# Tuning a minibinder against an archaeal GAF domain

The target is a GAF domain-containing protein from Archaea, possibly a single domain of it, and the starting design is a helical minibinder of 73 residues.

Target sequence: MDLKEFARSQMQAACQYLKEKNPKYDWVGFYVLEHGKLKLEAFVGEKTDHVEINLGDGLCSLAVLKNDIVNEYDVKSNPKYLACFPSTQSEIVVPVRYQGEPIGEIDIDSDKKAAFSKEDEAMLSSIADLMAPLVHEFFVK

Starting design: GISFYEFVHFFILRSYRFFKKRGYKISKELLEIFKKFEALENDENKLEKLKKIITPDFIKKFVDLLKELLKNN

The binder lays its first helix across a largely hydrophobic surface formed by helices from both ends of the target chain. Binder F4, F7 and F11 gather around target L130, while F18 and F19 meet target F6. The fourth helix runs alongside, reaching target F6, P133 and F138.

Every structure and outcome here is a computational prediction, and none comes from an experiment. Each mutant is built on, and compared with, the best design so far, called the template.

## I2M

Given I2M, the binder is predicted to bind better. Position 2 sits in the loop before helix 1, where isoleucine touches target Y17, K21 and M123. Methionine keeps these and adds L18, probably because its longer, flexible chain reaches further into the hydrophobic patch. I2M joins the template.

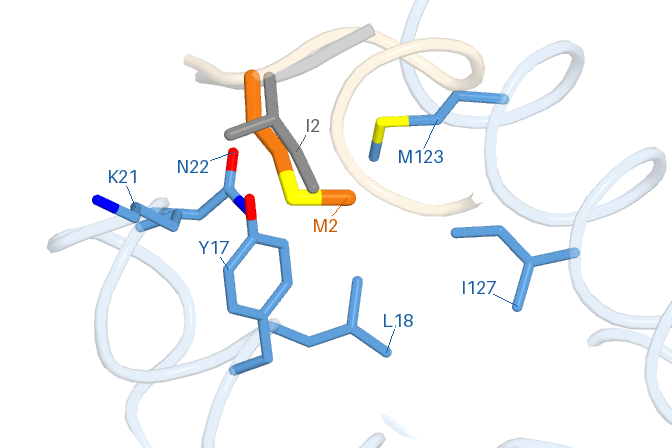
I2M beside target Y17, L18, K21 and M123, with the old side chain gray, the new one orange and target residues blue. In every panel, a dashed line is a polar contact in that particular model; a bond that most other predictions lack is treated as absent in the text.

## M2Q

Carrying M2Q, the binder is weaker in the prediction. Glutamine is about as long as methionine, yet holds no lasting contact with target Y17, L18, K21 or M123. Its polar amide seems a poor match for this patch, and a new salt bridge from binder K67 to target E137 does not make up the loss. M2 stays.

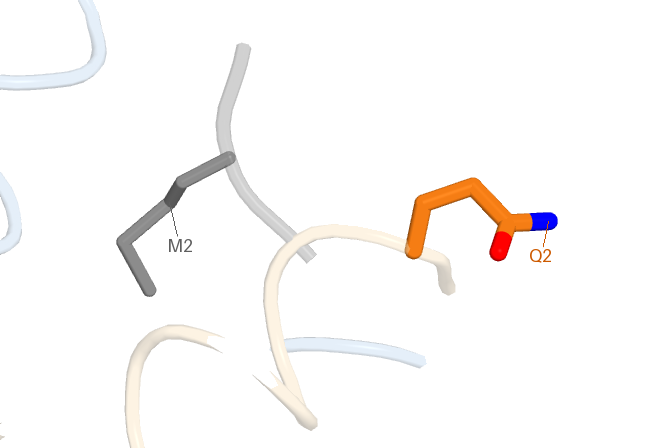
M2Q, with the old binder laid onto the new pose and no target residue near enough to draw.

## F11K

The F11K mutant's computed affinity is far lower than the template's. In the middle of helix 1, F11 lies against target Q10, L130, M131 and L134. Lysine hydrogen-bonds to Q10 and still touches M131, but lets go of both leucines. The likely cost is lost hydrophobic cover, with a charge placed in greasy surroundings. F11 is kept.

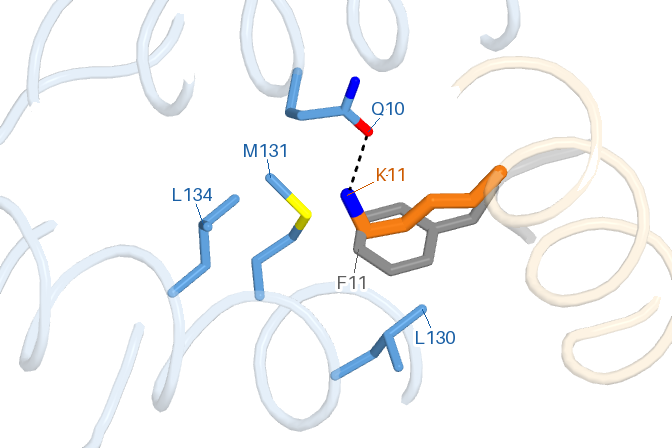
F11K with target Q10, L130, M131 and L134.

## S15D

S15D improves predicted engagement with the target. One turn further along helix 1, serine touches target F6 and hydrogen-bonds to Q10, and aspartate does the same. Its carboxylate may be a stronger acceptor for the glutamine amide. Elsewhere, binder I59 and V63 gain contact with target L130 and L134, while a few contacts fade, including F11's backbone hydrogen bond to target Q10. The template now holds I2M+S15D.

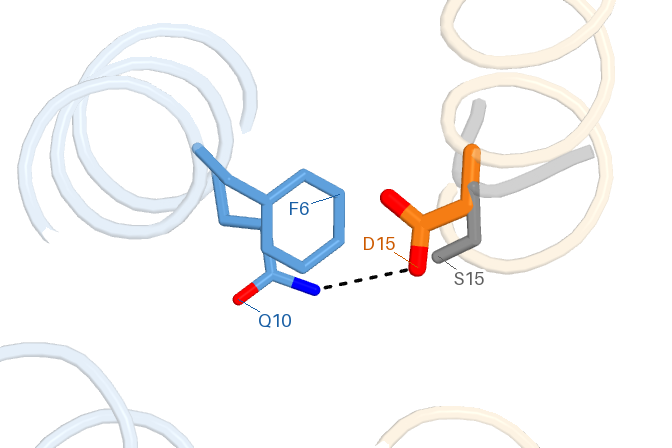
S15D with target F6 and Q10.

## D15A

With D15A, the binder is expected to bind worse. Alanine still touches target F6 but has no side-chain group to bond with Q10, and neighbouring binder R14 slips off target S9 and Q10. Since alanine is very comfortable in a helix, the missing polar interaction is the likelier cause. D15 remains.

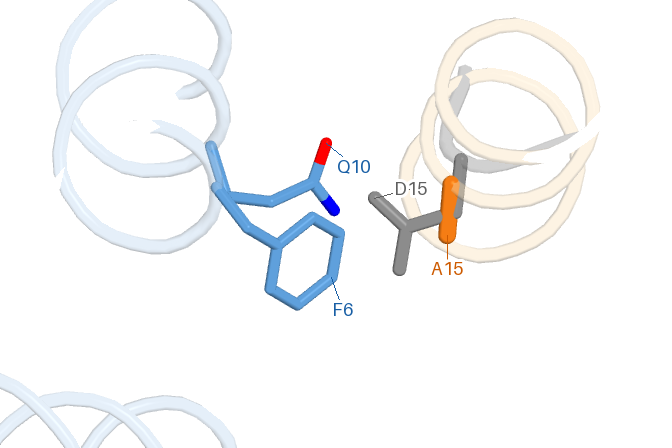
D15A with target F6 and Q10.

## G1M

Adding G1M leaves modelled binding about the same. The binder's first residue has no stable contact as glycine, and as methionine it only grazes target N22 and D120. A hydrophobic chain at a loose terminus probably gains little from these polar neighbours. The template keeps glycine.

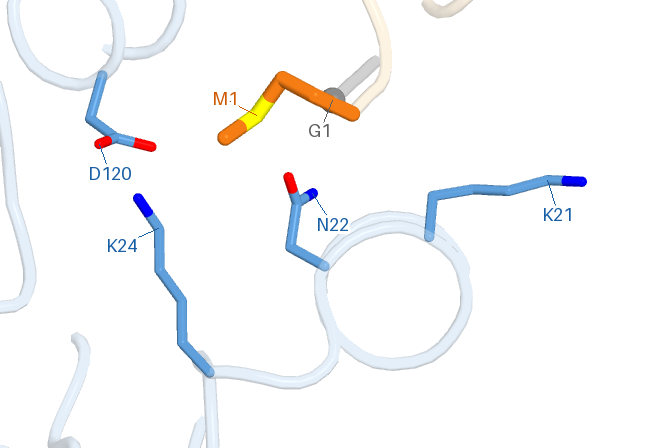
G1M near target K21, N22, K24 and D120.

## A39D

Predicted affinity for A39D is about level with the template's. Position 39 is on helix 2, and neither alanine nor aspartate engages the target, so the added charge apparently has little to act on. The mutation is not carried forward.

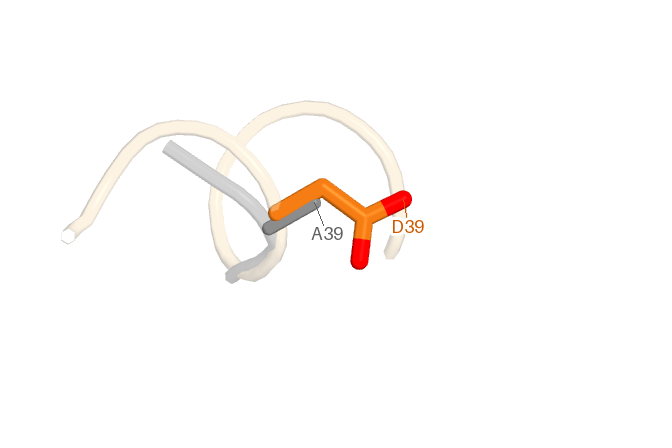
A39D, with no target residue close enough to appear.

## L70F

The modelled effect of L70F is stronger binding. Near the end of helix 4, leucine rests against target M1, L3, F6 and F138, and phenylalanine has exactly the same partners. The contacts alone therefore don't explain the gain, though a larger ring may fill this hydrophobic corner more fully and suit the target's phenylalanines. The template becomes I2M+S15D+L70F.

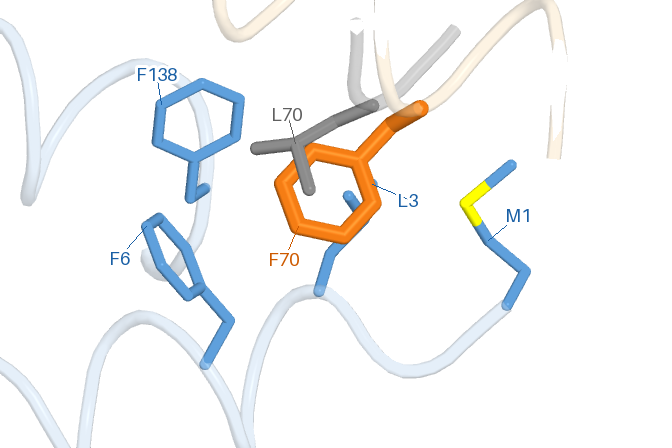
L70F among target M1, L3, F6 and F138.

## K67L

If the binder takes K67L, it is predicted to bind worse. On helix 4, K67 lies against target E137 and F138 and forms a salt bridge with E137, despite the like charge of target K141 nearby. Leucine adds contact with L134 but cannot form the bridge. Binder I59, V63 and L66 also lose contacts, suggesting that the charge pair helps seat this helix. K67 stays.

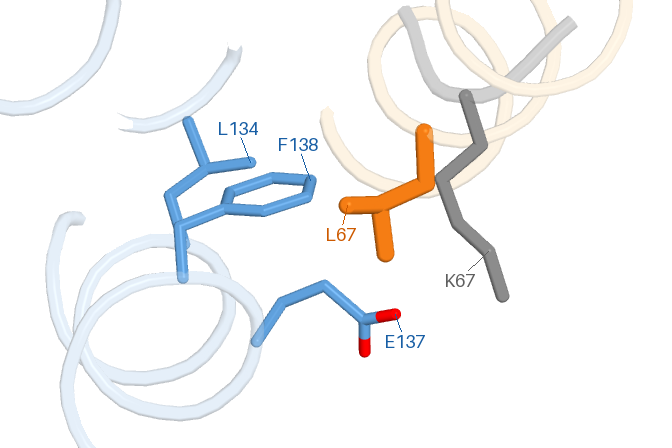
K67L with target L134, E137 and F138.

## F7K

Carrying F7K, the binder is severely impaired in the prediction. F7 on helix 1 normally nestles among target A14, Y17, I127 and L130, spanning both sides of the site. The lysine mutant yields no reliable bound arrangement, so its contacts can't be read. Burying a charge in place of that ring is plausibly too costly, and F7 is retained.

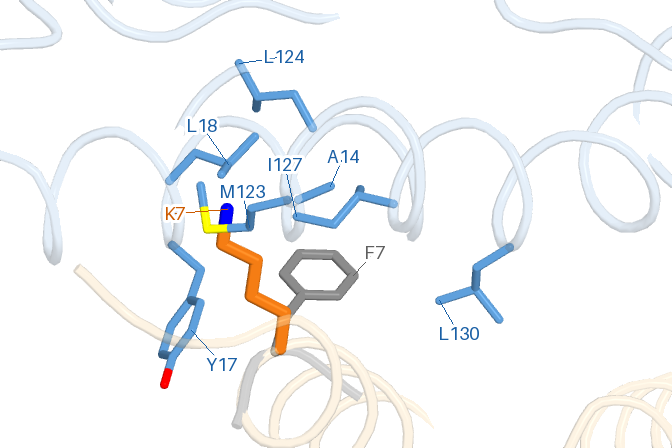
F7K laid onto the earlier design's pose, with target A14, Y17, I127 and L130 among the residues drawn.

## D15T

The D15T mutant has a far lower predicted affinity. Threonine keeps both the contact with target F6 and the hydrogen bond to Q10, so the local contacts don't account for the drop. Its branched side chain may sit awkwardly in this stretch of helix, a problem that serine, aspartate and alanine avoid. Further off, binder K67 loses its salt bridge to target E137, while R22 gains one to target E5. The template keeps D15.

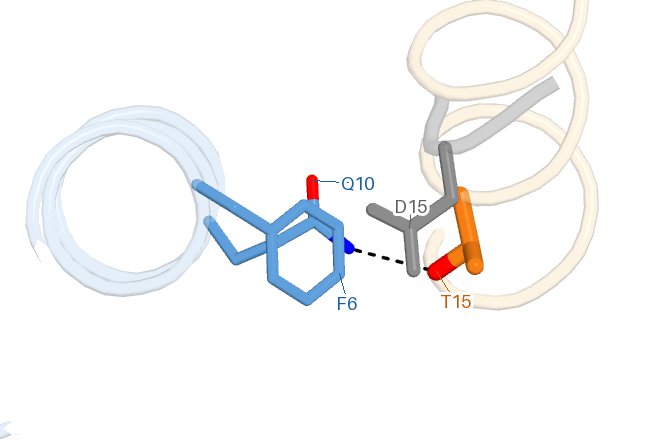
D15T with target F6 and Q10.

## F11R

F11R has little effect on computed binding. Arginine gives up phenylalanine's contact with target M131, but keeps Q10, L130 and L134, and hydrogen-bonds to the backbone of L130. The binder shifts, with M2 leaving target K21 and M123. Unlike lysine, arginine still covers both leucines and finds a backbone partner, which may be why its charge is tolerated. With no gain, F11 stays.

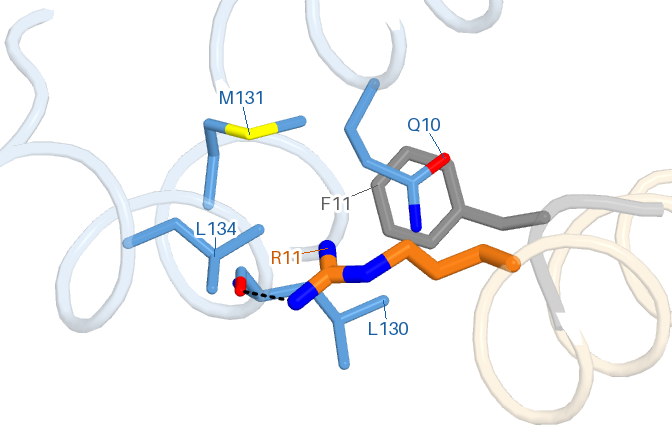
F11R with target Q10, L130, M131 and L134.

## F7M

Given F7M, the binder is expected to bind far worse. Methionine holds target Y17 and I127 and picks up L18, but loses A14 and L130. The binder moves, and its M2 comes away from target Y17, K21 and M123. Together with F7K, this suggests that the pocket needs the ring's bulk and shape as well as a nonpolar side chain. F7 remains.

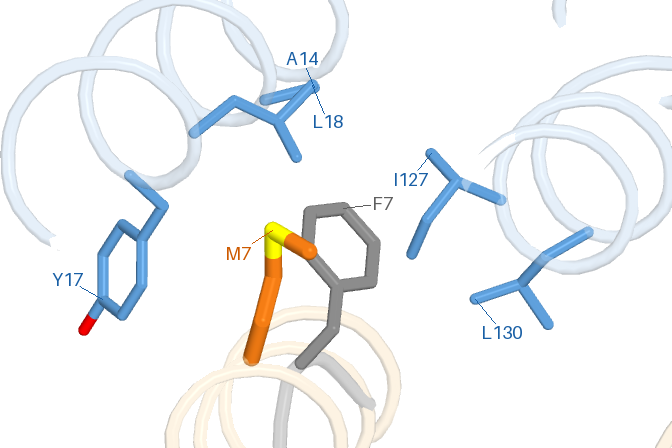
F7M with target A14, Y17, L18, I127 and L130.

## F4E

With F4E, modelled binding is much weaker. At the start of helix 1, F4 covers target S126, I127 and L130. Glutamate hydrogen-bonds to S126 and still touches L130 but loses I127, while binder F7 and F11 lose target L130 and L134, respectively. The hydrogen bond seems poor payment for a carboxylate beside a hydrophobic surface. F4 is kept.

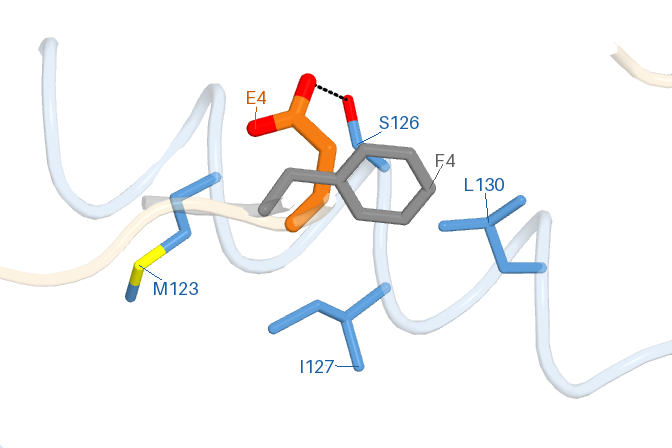
F4E with target M123, S126, I127 and L130.

## R14F

Predicted affinity for R14F roughly matches the template's. From helix 1, arginine lies along target S9, Q10 and A13 and hydrogen-bonds to S9. Phenylalanine covers the same residues without the bond, so covering this surface may matter more than the charge. The template keeps R14.

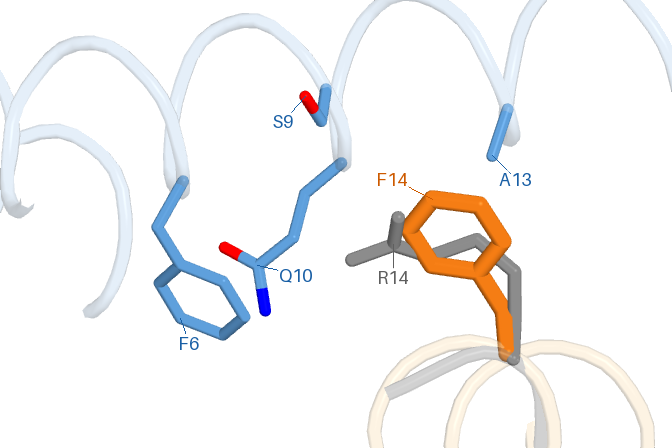
R14F with target F6, S9, Q10 and A13.

## L66S

L66S leaves computed engagement about unchanged. On helix 4, leucine touches target F6 and F138, whereas serine meets only P133 in a shifted pose. Binder F4 gains a backbone hydrogen bond to target Y17 as M2 loses some of its partners. The rearrangement may offset the lost packing, but the contacts don't settle this. L66 stays.

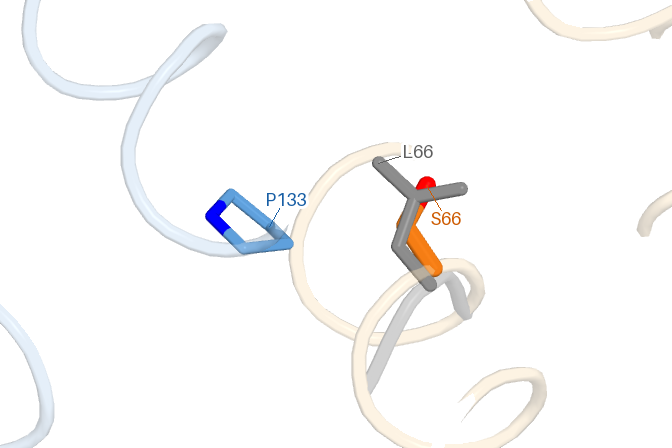
L66S beside target P133, with the old binder laid onto the new pose.

## F18W

If the binder is given F18W, it is predicted to bind about as well as the template. Late in helix 1, F18 rests on target F6 and S9. Tryptophan keeps both, reaches E5 and hydrogen-bonds to S9. These additions may be too exposed to water to count for much, and F18 is retained.

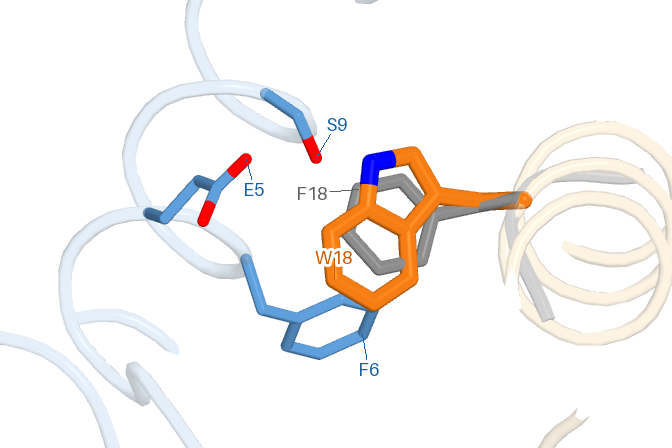
F18W with target E5, F6 and S9.

## The final design

The best design is I2M+S15D+L70F. It is predicted to bind far better than the starting design, with a confidently modelled interface.

Final sequence: GMSFYEFVHFFILRDYRFFKKRGYKISKELLEIFKKFEALENDENKLEKLKKIITPDFIKKFVDLLKELFKNN

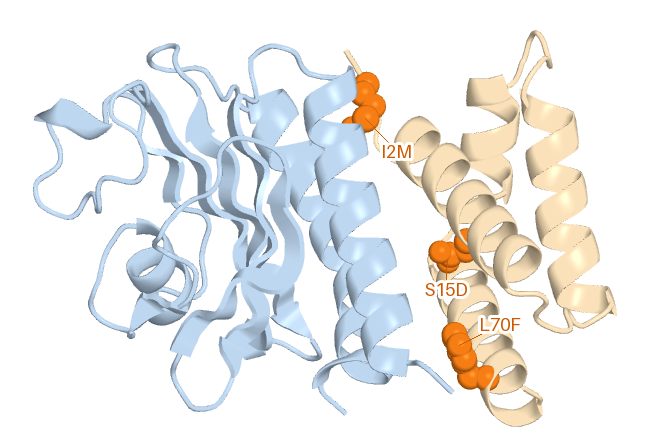
The final complex, with the target pale blue, the binder pale orange and the side chains that differ from the start as orange spheres.

## What this target wants

The predictions favor a hydrophobic core on helix 1. Binder F4 and F7 cover target A14, Y17, I127 and L130, and F7 cannot be replaced even by methionine. Position 11 needs to reach target L130 and L134, which phenylalanine and arginine both do. At the ends of the interface, the models prefer methionine at position 2, by target Y17 and M123, and phenylalanine at 70, by target F6 and F138.

Polar side chains are favored where they have a particular partner: aspartate at 15 for target Q10, and lysine at 67 for target E137. Positions 1, 14, 18, 39 and 66 each tolerate the one substitution tried, without benefit.

The changes to avoid, by these predictions, are glutamate at 4, lysine at 7 or 11, glutamine at 2, alanine or especially threonine at 15, and leucine at 67. An added hydrogen bond or contact does not by itself raise predicted affinity, particularly when it comes at the expense of hydrophobic cover.